A nanobody against a UspA domain-containing protein

A phenylalanine on a long, largely hydrophobic loop is the most distinctive residue of the site considered here. The target is a UspA domain-containing protein from Gammaproteobacteria, possibly a single domain of it, and the site also spans a neighbouring helix and a polar stretch near the N-terminus. All structures and binding effects described here come from computation, and none is an experimental observation.

The target sequence is MFKNVLLAIDLNHKNQHQAAIDAAKQHAEMGSQLYVVSVIPLIETEGFVSSFLPQGYDKALIEKGQNVLREFTQTHLSGVDNIKHLVTHGKVYERIVEMAEQLSIDLIITTANNPVDPKHPNNFGPNVARISRNAGCSVLIIR

The starting nanobody sequence is DVQLVESGGGLVQPGGSLRLSCAASESVIVLSVMAWYRQGPGEQRELVAVIFPLGNTKYADSVKGRFTISRDNAKNMVYLLMSNLRPEDTAVYYCNRLNGTPWGQGTQVTVSS

Predicted structure:
């Protein structure tokens, strides 16, 4: 049913993705092309941390993120062939939706994070809510 | 849910040294900008030092040349080595991701003769 499946992984919360990983693995076993994607959020600079970051810093950070992501999938998605690993830098939901369109993704798999509002404990985090609102494809939200 | 716990503070004479430690509950610090902040009596919390994921460091002018931030990703630790301490360095020191929440209890550093 789904040909191209995007698994969104937050590398800052590696332990929260097991059920999403299991779902992605099942789709890959059924013949889906799996894209494992992580977005490194924007760093707000202030004071002496300022706009003087070295040239090429973003590329080097993405490369480090790709190595971390490949290690993650070697551990948690062993036995799945032909995984595409993608890491980018920016606003998380924007990059996920953009990649889904560019790669003709049929299904986005994501984990609901901790609630932002304790009065509504079943609410999604802001990135998951925005992905589900803005994606042009099916979204599986793992609770 | 990452927890950050500061330790290593104490009472020290001017010119002395201390090493502060920050223990993270998981390996999240590998891709994060980590920072030490401090808050003196009656003052706002201020950024003291940062260490970027690729190892670059930056310091507030008031501590440059005296403080060294470092990290040990294998142990999920961030450190602040403070040398040549002055009474003006007296504060509660906090560790966090840059612009992160929540804050820990911090560790008190007191520099007095």
């Amino acid at each position: 049913m789904f040909k191209n499946v995007l698994l969104a992984i937050d590398l800052n919360h590696k332990n929260q993705h097991q059920a999403a990983i299991d779902a992605a693995k099942q789709h890959a076993e059924m013949g889906s092309q799996l894209y494992v994607v992580s977005v490194i959020p924007l760093i707000e600079t202030e004071g002496f941390v300022s706009s003087f970051l070295p040239q090429g810093y973003d590329k080097a950070l993405i490369e480090k993120g790709q190595n971390v992501l490949r290690e993650f999938t070697q551990t948690h998605l062993s036995g799945v062939d032909n995984i595409k690993h993608l890491v980018t830098h920016g606003k998380v939901y924007e990059r996920i939706v953009e990649m889904a369109e560019q790669l003709s993704i049929d299904l986005i798999i994501t984990t609901a994070n901790n609630p932002v509002d304790p009065k509504h404990p079943n609410n999604f985090g802001p990135n998951v809510a925005r992905i589900s609102r803005n994606a042009g494809c099916s979204v599986l939200i793992i609770r | 849910d990452v927890q950050l716990v500061e330790s290593g503070g104490g009472l020290v004479q001017p010119g002395g040294s201390l090493r502060l430690s920050c223990a993270a509950s998981e390996s999240v610090i590998v891709l994060s900008v980590m920072a030490w902040y401090r808050q003196g009596p009656g003052e706002q919390r201020e950024l003291v030092a940062v260490i970027f994921p690729l190892g670059n460091t930056k310091y507030a002018d008031s501590v440059k040349g005296r403080f060294t931030i470092s990290r040990d990703n294998a142990k999920n630790m961030v450190y602040l080595l403070m040398s040549n301490l002055r009474p003006e360095d007296t504060a509660v020191y906090y560790c966090n991701r840059l612009n992160g929440t929540p804050w820990g209890q911090g560790t008190q550093v007191t520099v007095s003769s």

Both chains are numbered sequentially, without an antibody numbering scheme. At the outset, the binder's L47, K58 and A60 surround that phenylalanine, target F48. In CDR1, L31 rests on target L11, K64 and G65, and V33 on target I43. CDR2 lies across target V49 and L53 and the helix from Y57 to K64, while N99 in CDR3 hydrogen-bonds to the backbone of target E44. Replacements always refer to the binder. Each mutant is built on and compared with the current lead, initially the starting design.

Once L31I and P53T are in the sequence, predicted affinity is lower. Besides the packing of L31, the lead has P53 against target L61, with a backbone hydrogen bond to target K64. The mutant cannot be placed with confidence, so its contacts are unknown. Both new side chains branch next to the backbone and may fit poorly, but their effects are not separable here. Neither is kept.

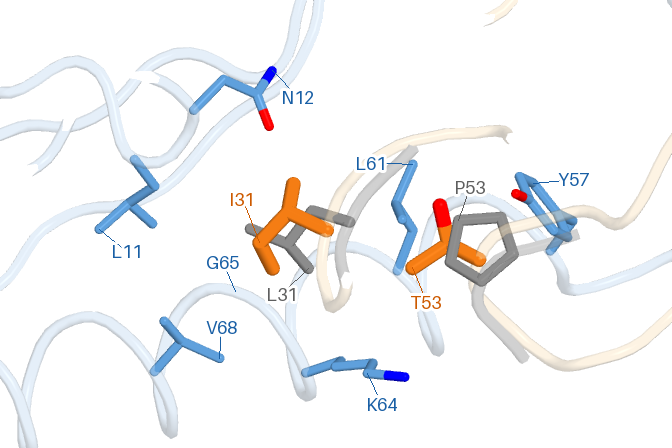
L31I and P53T near target L11, L61, K64 and G65, with old side chains in gray, new ones in orange and target residues in blue. Throughout, dashed lines are the polar contacts of just the one model drawn; only those that persist from model to model count as bonds in the text.

As a result of P53T alone, computed affinity decreases. Again no reliable pose emerges, so the preceding loss need not have involved L31I. Threonine removes the ring that meets target L61 and frees the backbone, which this version of CDR2 may tolerate poorly. The starting design remains the lead.

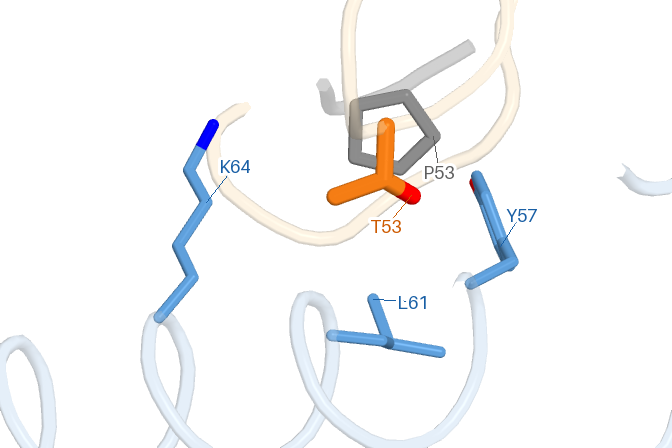
P53T beside target Y57, L61 and K64.

The predicted effect of V28D with G100E is improved target engagement. In CDR1, V28 only grazes target N12, whereas D28 lies against target K14 and forms a salt bridge with it. Position 100 in CDR3 has no persistent contact before or after. The binder also gains a backbone hydrogen bond between E26 and target N15, and packing of N56 on target L53. Charge pairing is the most visible explanation, although a contribution from E100 cannot be excluded. This mutant becomes the current lead.

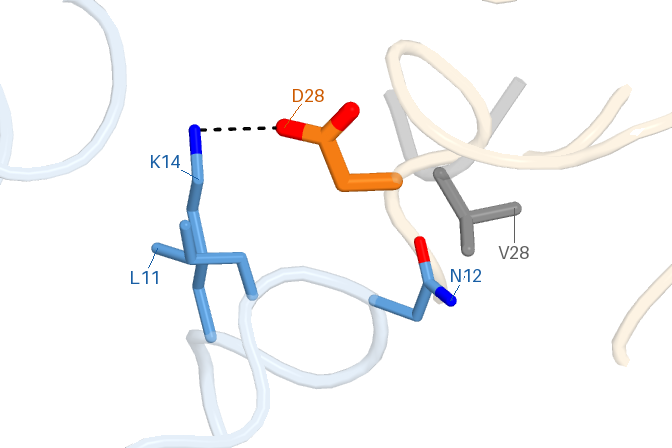
V28D beside target L11, N12 and K14.

The modelled interaction between the target and the S32Y, F52I mutant suffers greatly. In the lead, S32 hydrogen-bonds to target N12, and binder F52 covers target V49 and L53. No dependable arrangement is found for the mutant. Tyrosine may be too large to stand in for serine, and isoleucine may be too short to cover the loop. Both are discarded.

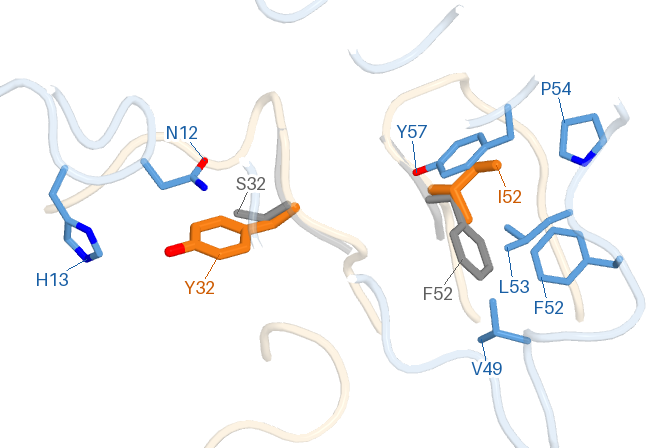
F52I and S32Y among target N12, H13, V49, L53 and Y57.

Owing to F52M, the predicted complex weakens. Methionine keeps the contacts with target V49 and L53 and also reaches target Y57, but the bond from E26 to target N15 and the packing of V50 on target V49 disappear. In this background, a local gain seems to come with a less favorable seating of the whole binder. The lead retains phenylalanine.

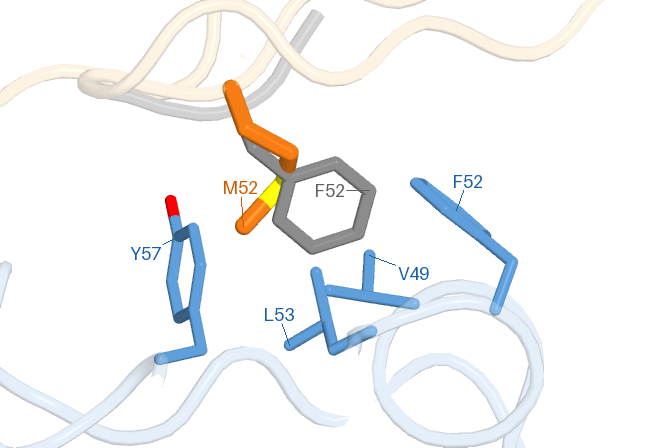
F52M beside target V49, F52, L53 and Y57.

If L54P is tested, it is expected to come out behind the current lead. Binder L54 lies along the target helix, against Y57, A60, L61 and K64, and its backbone hydrogen-bonds to Y57. The mutant's position is uncertain. Proline has less reach than leucine, lacks an amide hydrogen and restricts the backbone, any of which could disturb this fit. Leucine stays.

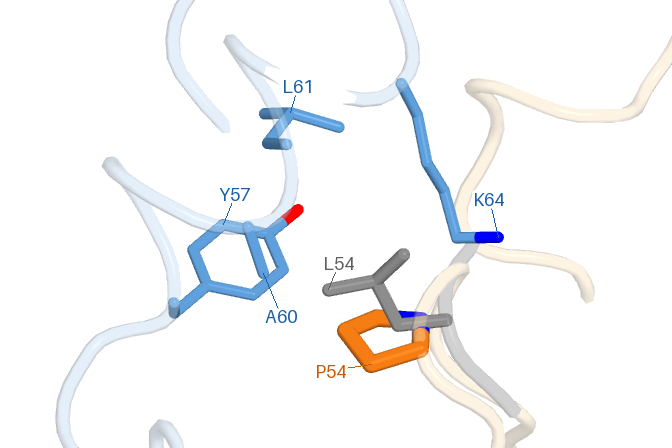
L54P beside target Y57, A60, L61 and K64.

With L31E in the sequence, predicted affinity is far lower. Leucine fills a space bounded by target L11, K64 and G65, and glutamate yields no trustworthy pose. The nearby lysine might suggest a salt bridge, but the surface here is largely nonpolar, and burying a carboxylate against it is probably costly. The replacement is dropped.

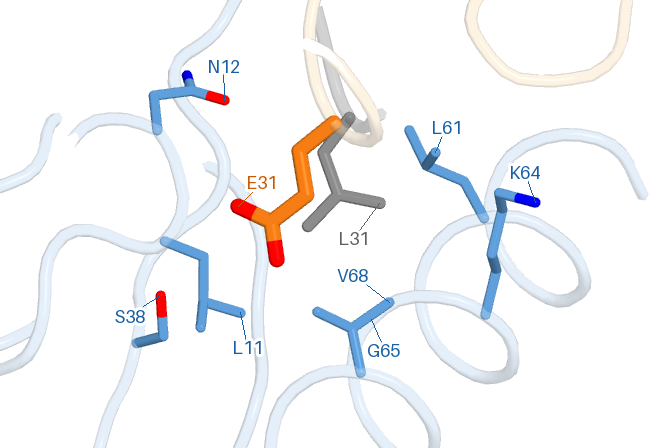
L31E laid onto the earlier design's pose, near target L11, K64, G65 and V68.

As a result of V33I, modelled affinity falls. V33 of CDR1 touches target I43, and although isoleucine adds only one carbon, the binder no longer settles into a well-defined position. The likely inference is that this contact has little spare room. The lead keeps valine.

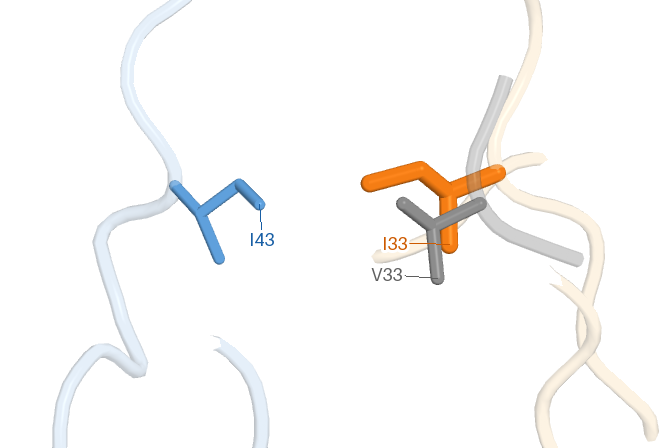
V33I beside target I43.

The combined effect of V50Y, F52I and Y59V is a sharp reduction in predicted engagement. In the lead's CDR2, V50 meets target V49, F52 meets target V49 and L53, and Y59 just brushes target F48. The mutant's contacts cannot be established. Tyrosine at 50 may crowd the target loop, and F52I has now appeared in two large losses, though never alone. None of the three is carried forward.

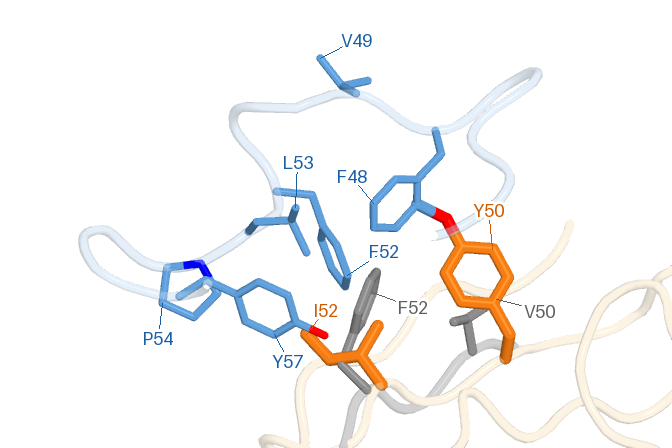
F52I and V50Y beside target F48, V49, L53 and Y57.

The computed interaction of the target with the L31H, N56D mutant suffers badly. Histidine puts a polar ring where leucine meets target L11, K64 and G65, and aspartate puts a charge where N56 touches target L53. No convincing pose results. Each replacement plausibly mismatches a nonpolar surface, but their shares are unknown, and the lead is unchanged.

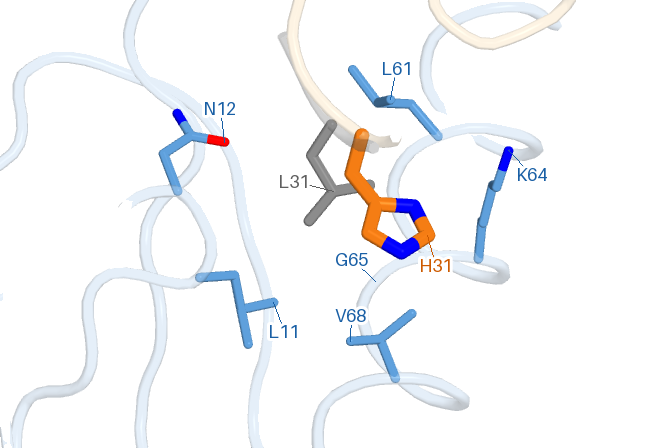
L31H near target L11, K64, G65 and V68.

Owing to N56P, the complex is predicted to strengthen. Asparagine touches only target L53, while proline also contacts target P54 and Y57. Its nonpolar ring suits this patch and may stiffen CDR2. The interface adjusts around it: S32 gains a backbone hydrogen bond to target N12, binder F52 meets the target's own F52, and the backbone bond to target Y57 passes from L54 to P53. Packing of D28 on target K14 and of V50 on target V49 is lost. The mutant is adopted as the current lead.

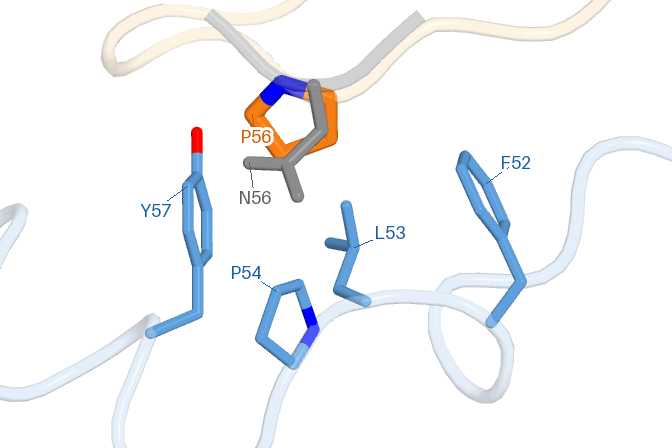
N56P beside target F52, L53, P54 and Y57.

If F52M, P53T and L98I are tested together, the mutant should come out ahead of the current lead, according to the prediction. M52 keeps target L53 and exchanges target F52 for F48. T53 preserves both the contact with target L61 and the backbone bond to target Y57. In CDR3, I98 adds target I43 to the T45 contact made by leucine. L54 regains its backbone bond to target Y57 but leaves target K64, and V30 leaves target V68.

F52M and P53T were each predicted to be unfavorable alone in earlier leads. They may suit each other, or a loop that now contains P56, or I98 may outweigh their cost; no mutant distinguishes these explanations. All three enter the lead.

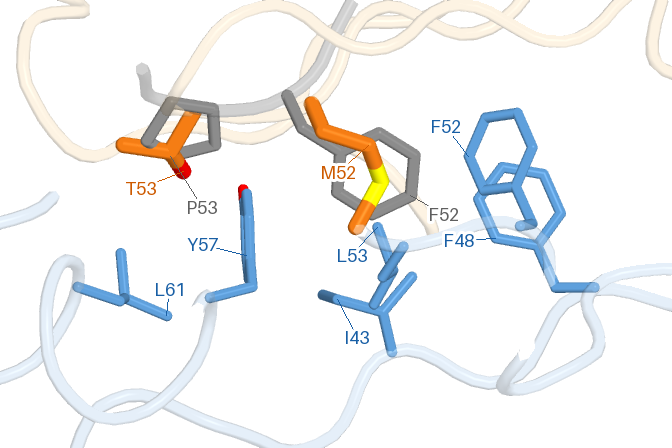
F52M and P53T among target I43, F48, L53, Y57 and L61.

Once K58D is in place, predicted affinity is higher. Lysine at this CDR2 position lies against target F48 and F52 and hydrogen-bonds to the backbone of target G47. Aspartate keeps F48, contacts target V49 and hydrogen-bonds to the V49 backbone, presumably accepting from its amide. The shorter side chain may let the loop sit closer, since L47 now reaches target E46, M52 reaches target I43, and L54 returns to target K64. D58 is carried forward.

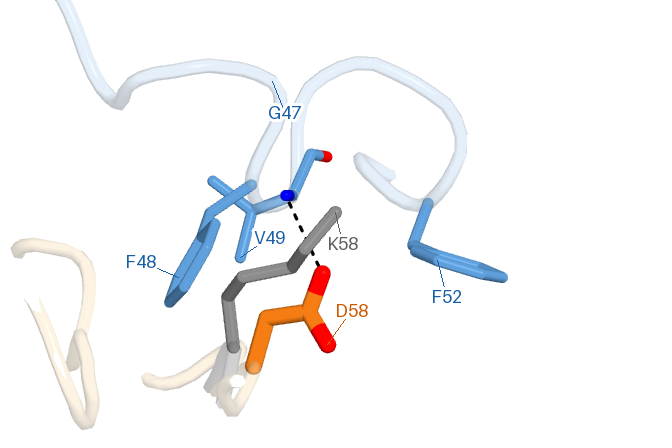
K58D beside target G47, F48, V49 and F52.

As a result of D28F and T53A, computed affinity drops steeply. Phenylalanine forfeits the salt bridge to target K14 and only skims target N12. Alanine retains the backbone bond to target Y57 but no longer reaches target L61. The bond from S27 to target N15 also goes, along with the packing of M52 on target I43 and of N99 on target E44. Either replacement, or both, could account for the loss, and neither is retained.

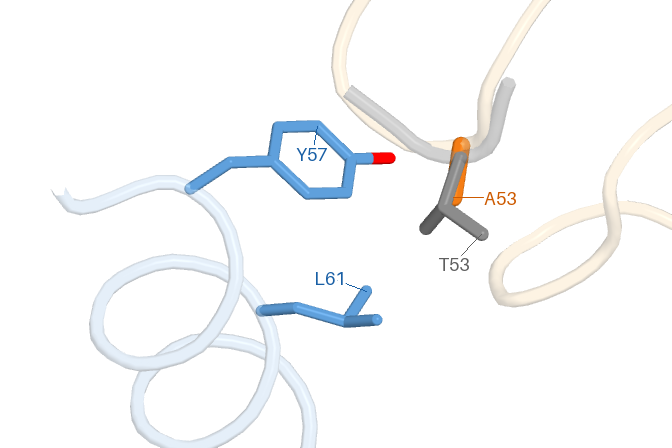
T53A beside target Y57 and L61.

The effect of D58K with N99R on modelled engagement is a reduction. The restored lysine returns to target F48 and F52 without the bond to the V49 backbone, and the contacts of L47 with target E46 and of M52 with target I43 vanish, although P56 gains target F52. R99 still bonds to the backbone of target E44, but loses the packing there and forms no salt bridge. Undoing the earlier gain at 58 may suffice to explain the result. The lead stands.

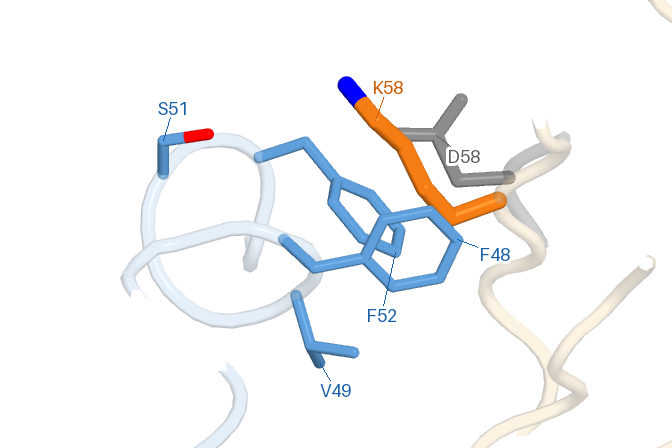
D58K beside target F48, V49, S51 and F52.

The predicted interaction between the target and the I98Y, E100D mutant suffers severely. In the current lead, I98 rests on target I43, and E100 has by now acquired a hydrogen bond to target H13. The mutant's placement is unresolved. Tyrosine may overfill the space beside I43, while aspartate may fall short of the histidine. Both replacements are set aside.

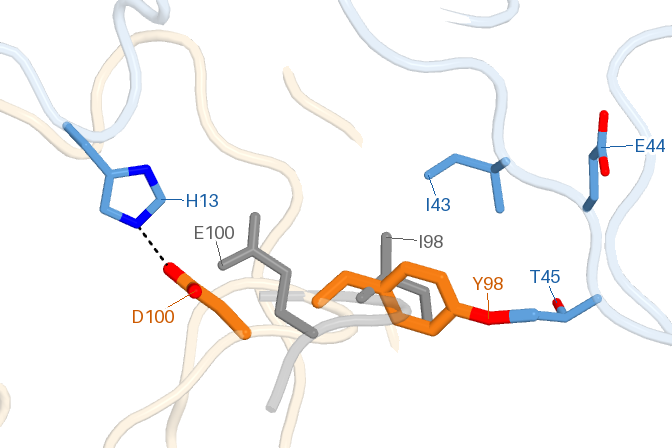
I98Y and E100D near target H13, I43, E44 and T45.

Owing to D28P and V50I, the computed complex weakens. Proline touches target K14 but cannot pair with its charge. I50 adds target T45 to the F48 contact of valine, yet S27 loses its bond to target N15 and M52 leaves target I43. As in the D28F mutant, losing the salt bridge coincides with losing the S27 bond, which suggests that D28 helps position CDR1, although V50I may also contribute. The lead is unaltered.

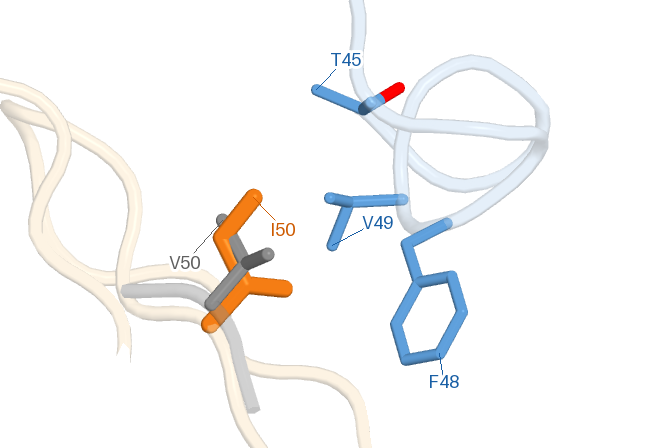
V50I beside target T45, F48 and V49.

If Y59Q is tested, it is expected to come out about level with the current lead. Tyrosine and glutamine both make only a glancing contact with target F48, so this CDR2 side chain probably contributes little to the interface. Tyrosine is retained.

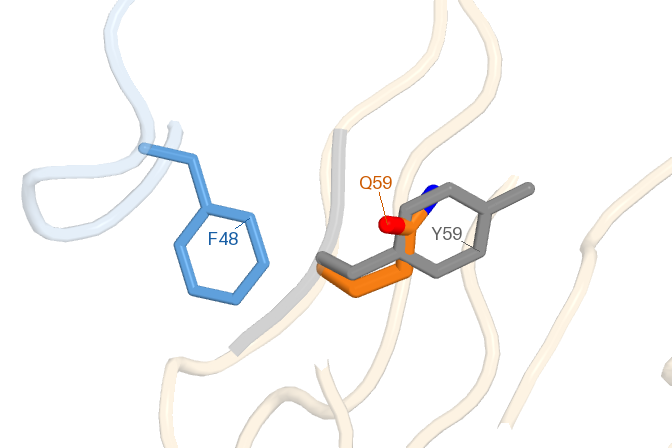
Y59Q beside target F48.

The best design overall is the lead established by K58D. It carries V28D, F52M, P53T, N56P, K58D, L98I and G100E, has a confidently modelled interface, and is predicted to bind far better than the starting nanobody.

Its sequence is DVQLVESGGGLVQPGGSLRLSCAASESDIVLSVMAWYRQGPGEQRELVAVIMTLGPTDYADSVKGRFTISRDNAKNMVYLLMSNLRPEDTAVYYCNRINETPWGQGTQVTVSS

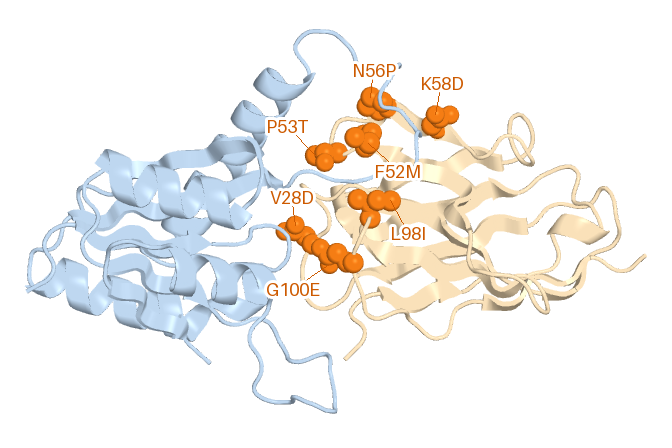
The whole final complex, with the target in pale blue, the binder in pale orange and side chains that differ from the start as orange spheres.

For this target, the predictions favor a closely fitted nonpolar centre. On the helix side, that means leucine at binder position 31 against target L11, K64, G65 and V68, leucine at 54 along target Y57 to K64, and a side chain at 53 that reaches target L61. Against the target loop, they favor proline at 56 beside L53 and Y57, and compact aliphatic residues at 33 and 98 on I43. Binder L47 and V50 meet target F48, while methionine at 52 spans target I43, V49 and L53. M52 and T53 are supported only in combination, alongside P56 and I98.

Around this centre, the models prefer well-placed polar partners. Aspartate at 58, bonded to the backbone of target V49, is supported by a single replacement. The evidence is less direct for aspartate at 28 opposite target K14, serine at 32 beside target N12, asparagine at 99 on the target E44 backbone and glutamate at 100 beside target H13. Position 59 tolerates glutamine. The predictions disfavor charge at 31, proline at 54 and even slightly more bulk at 33. From combined replacements, they also caution against uncharged residues at 28, isoleucine at 52 and tyrosine at 32, 50 or 98.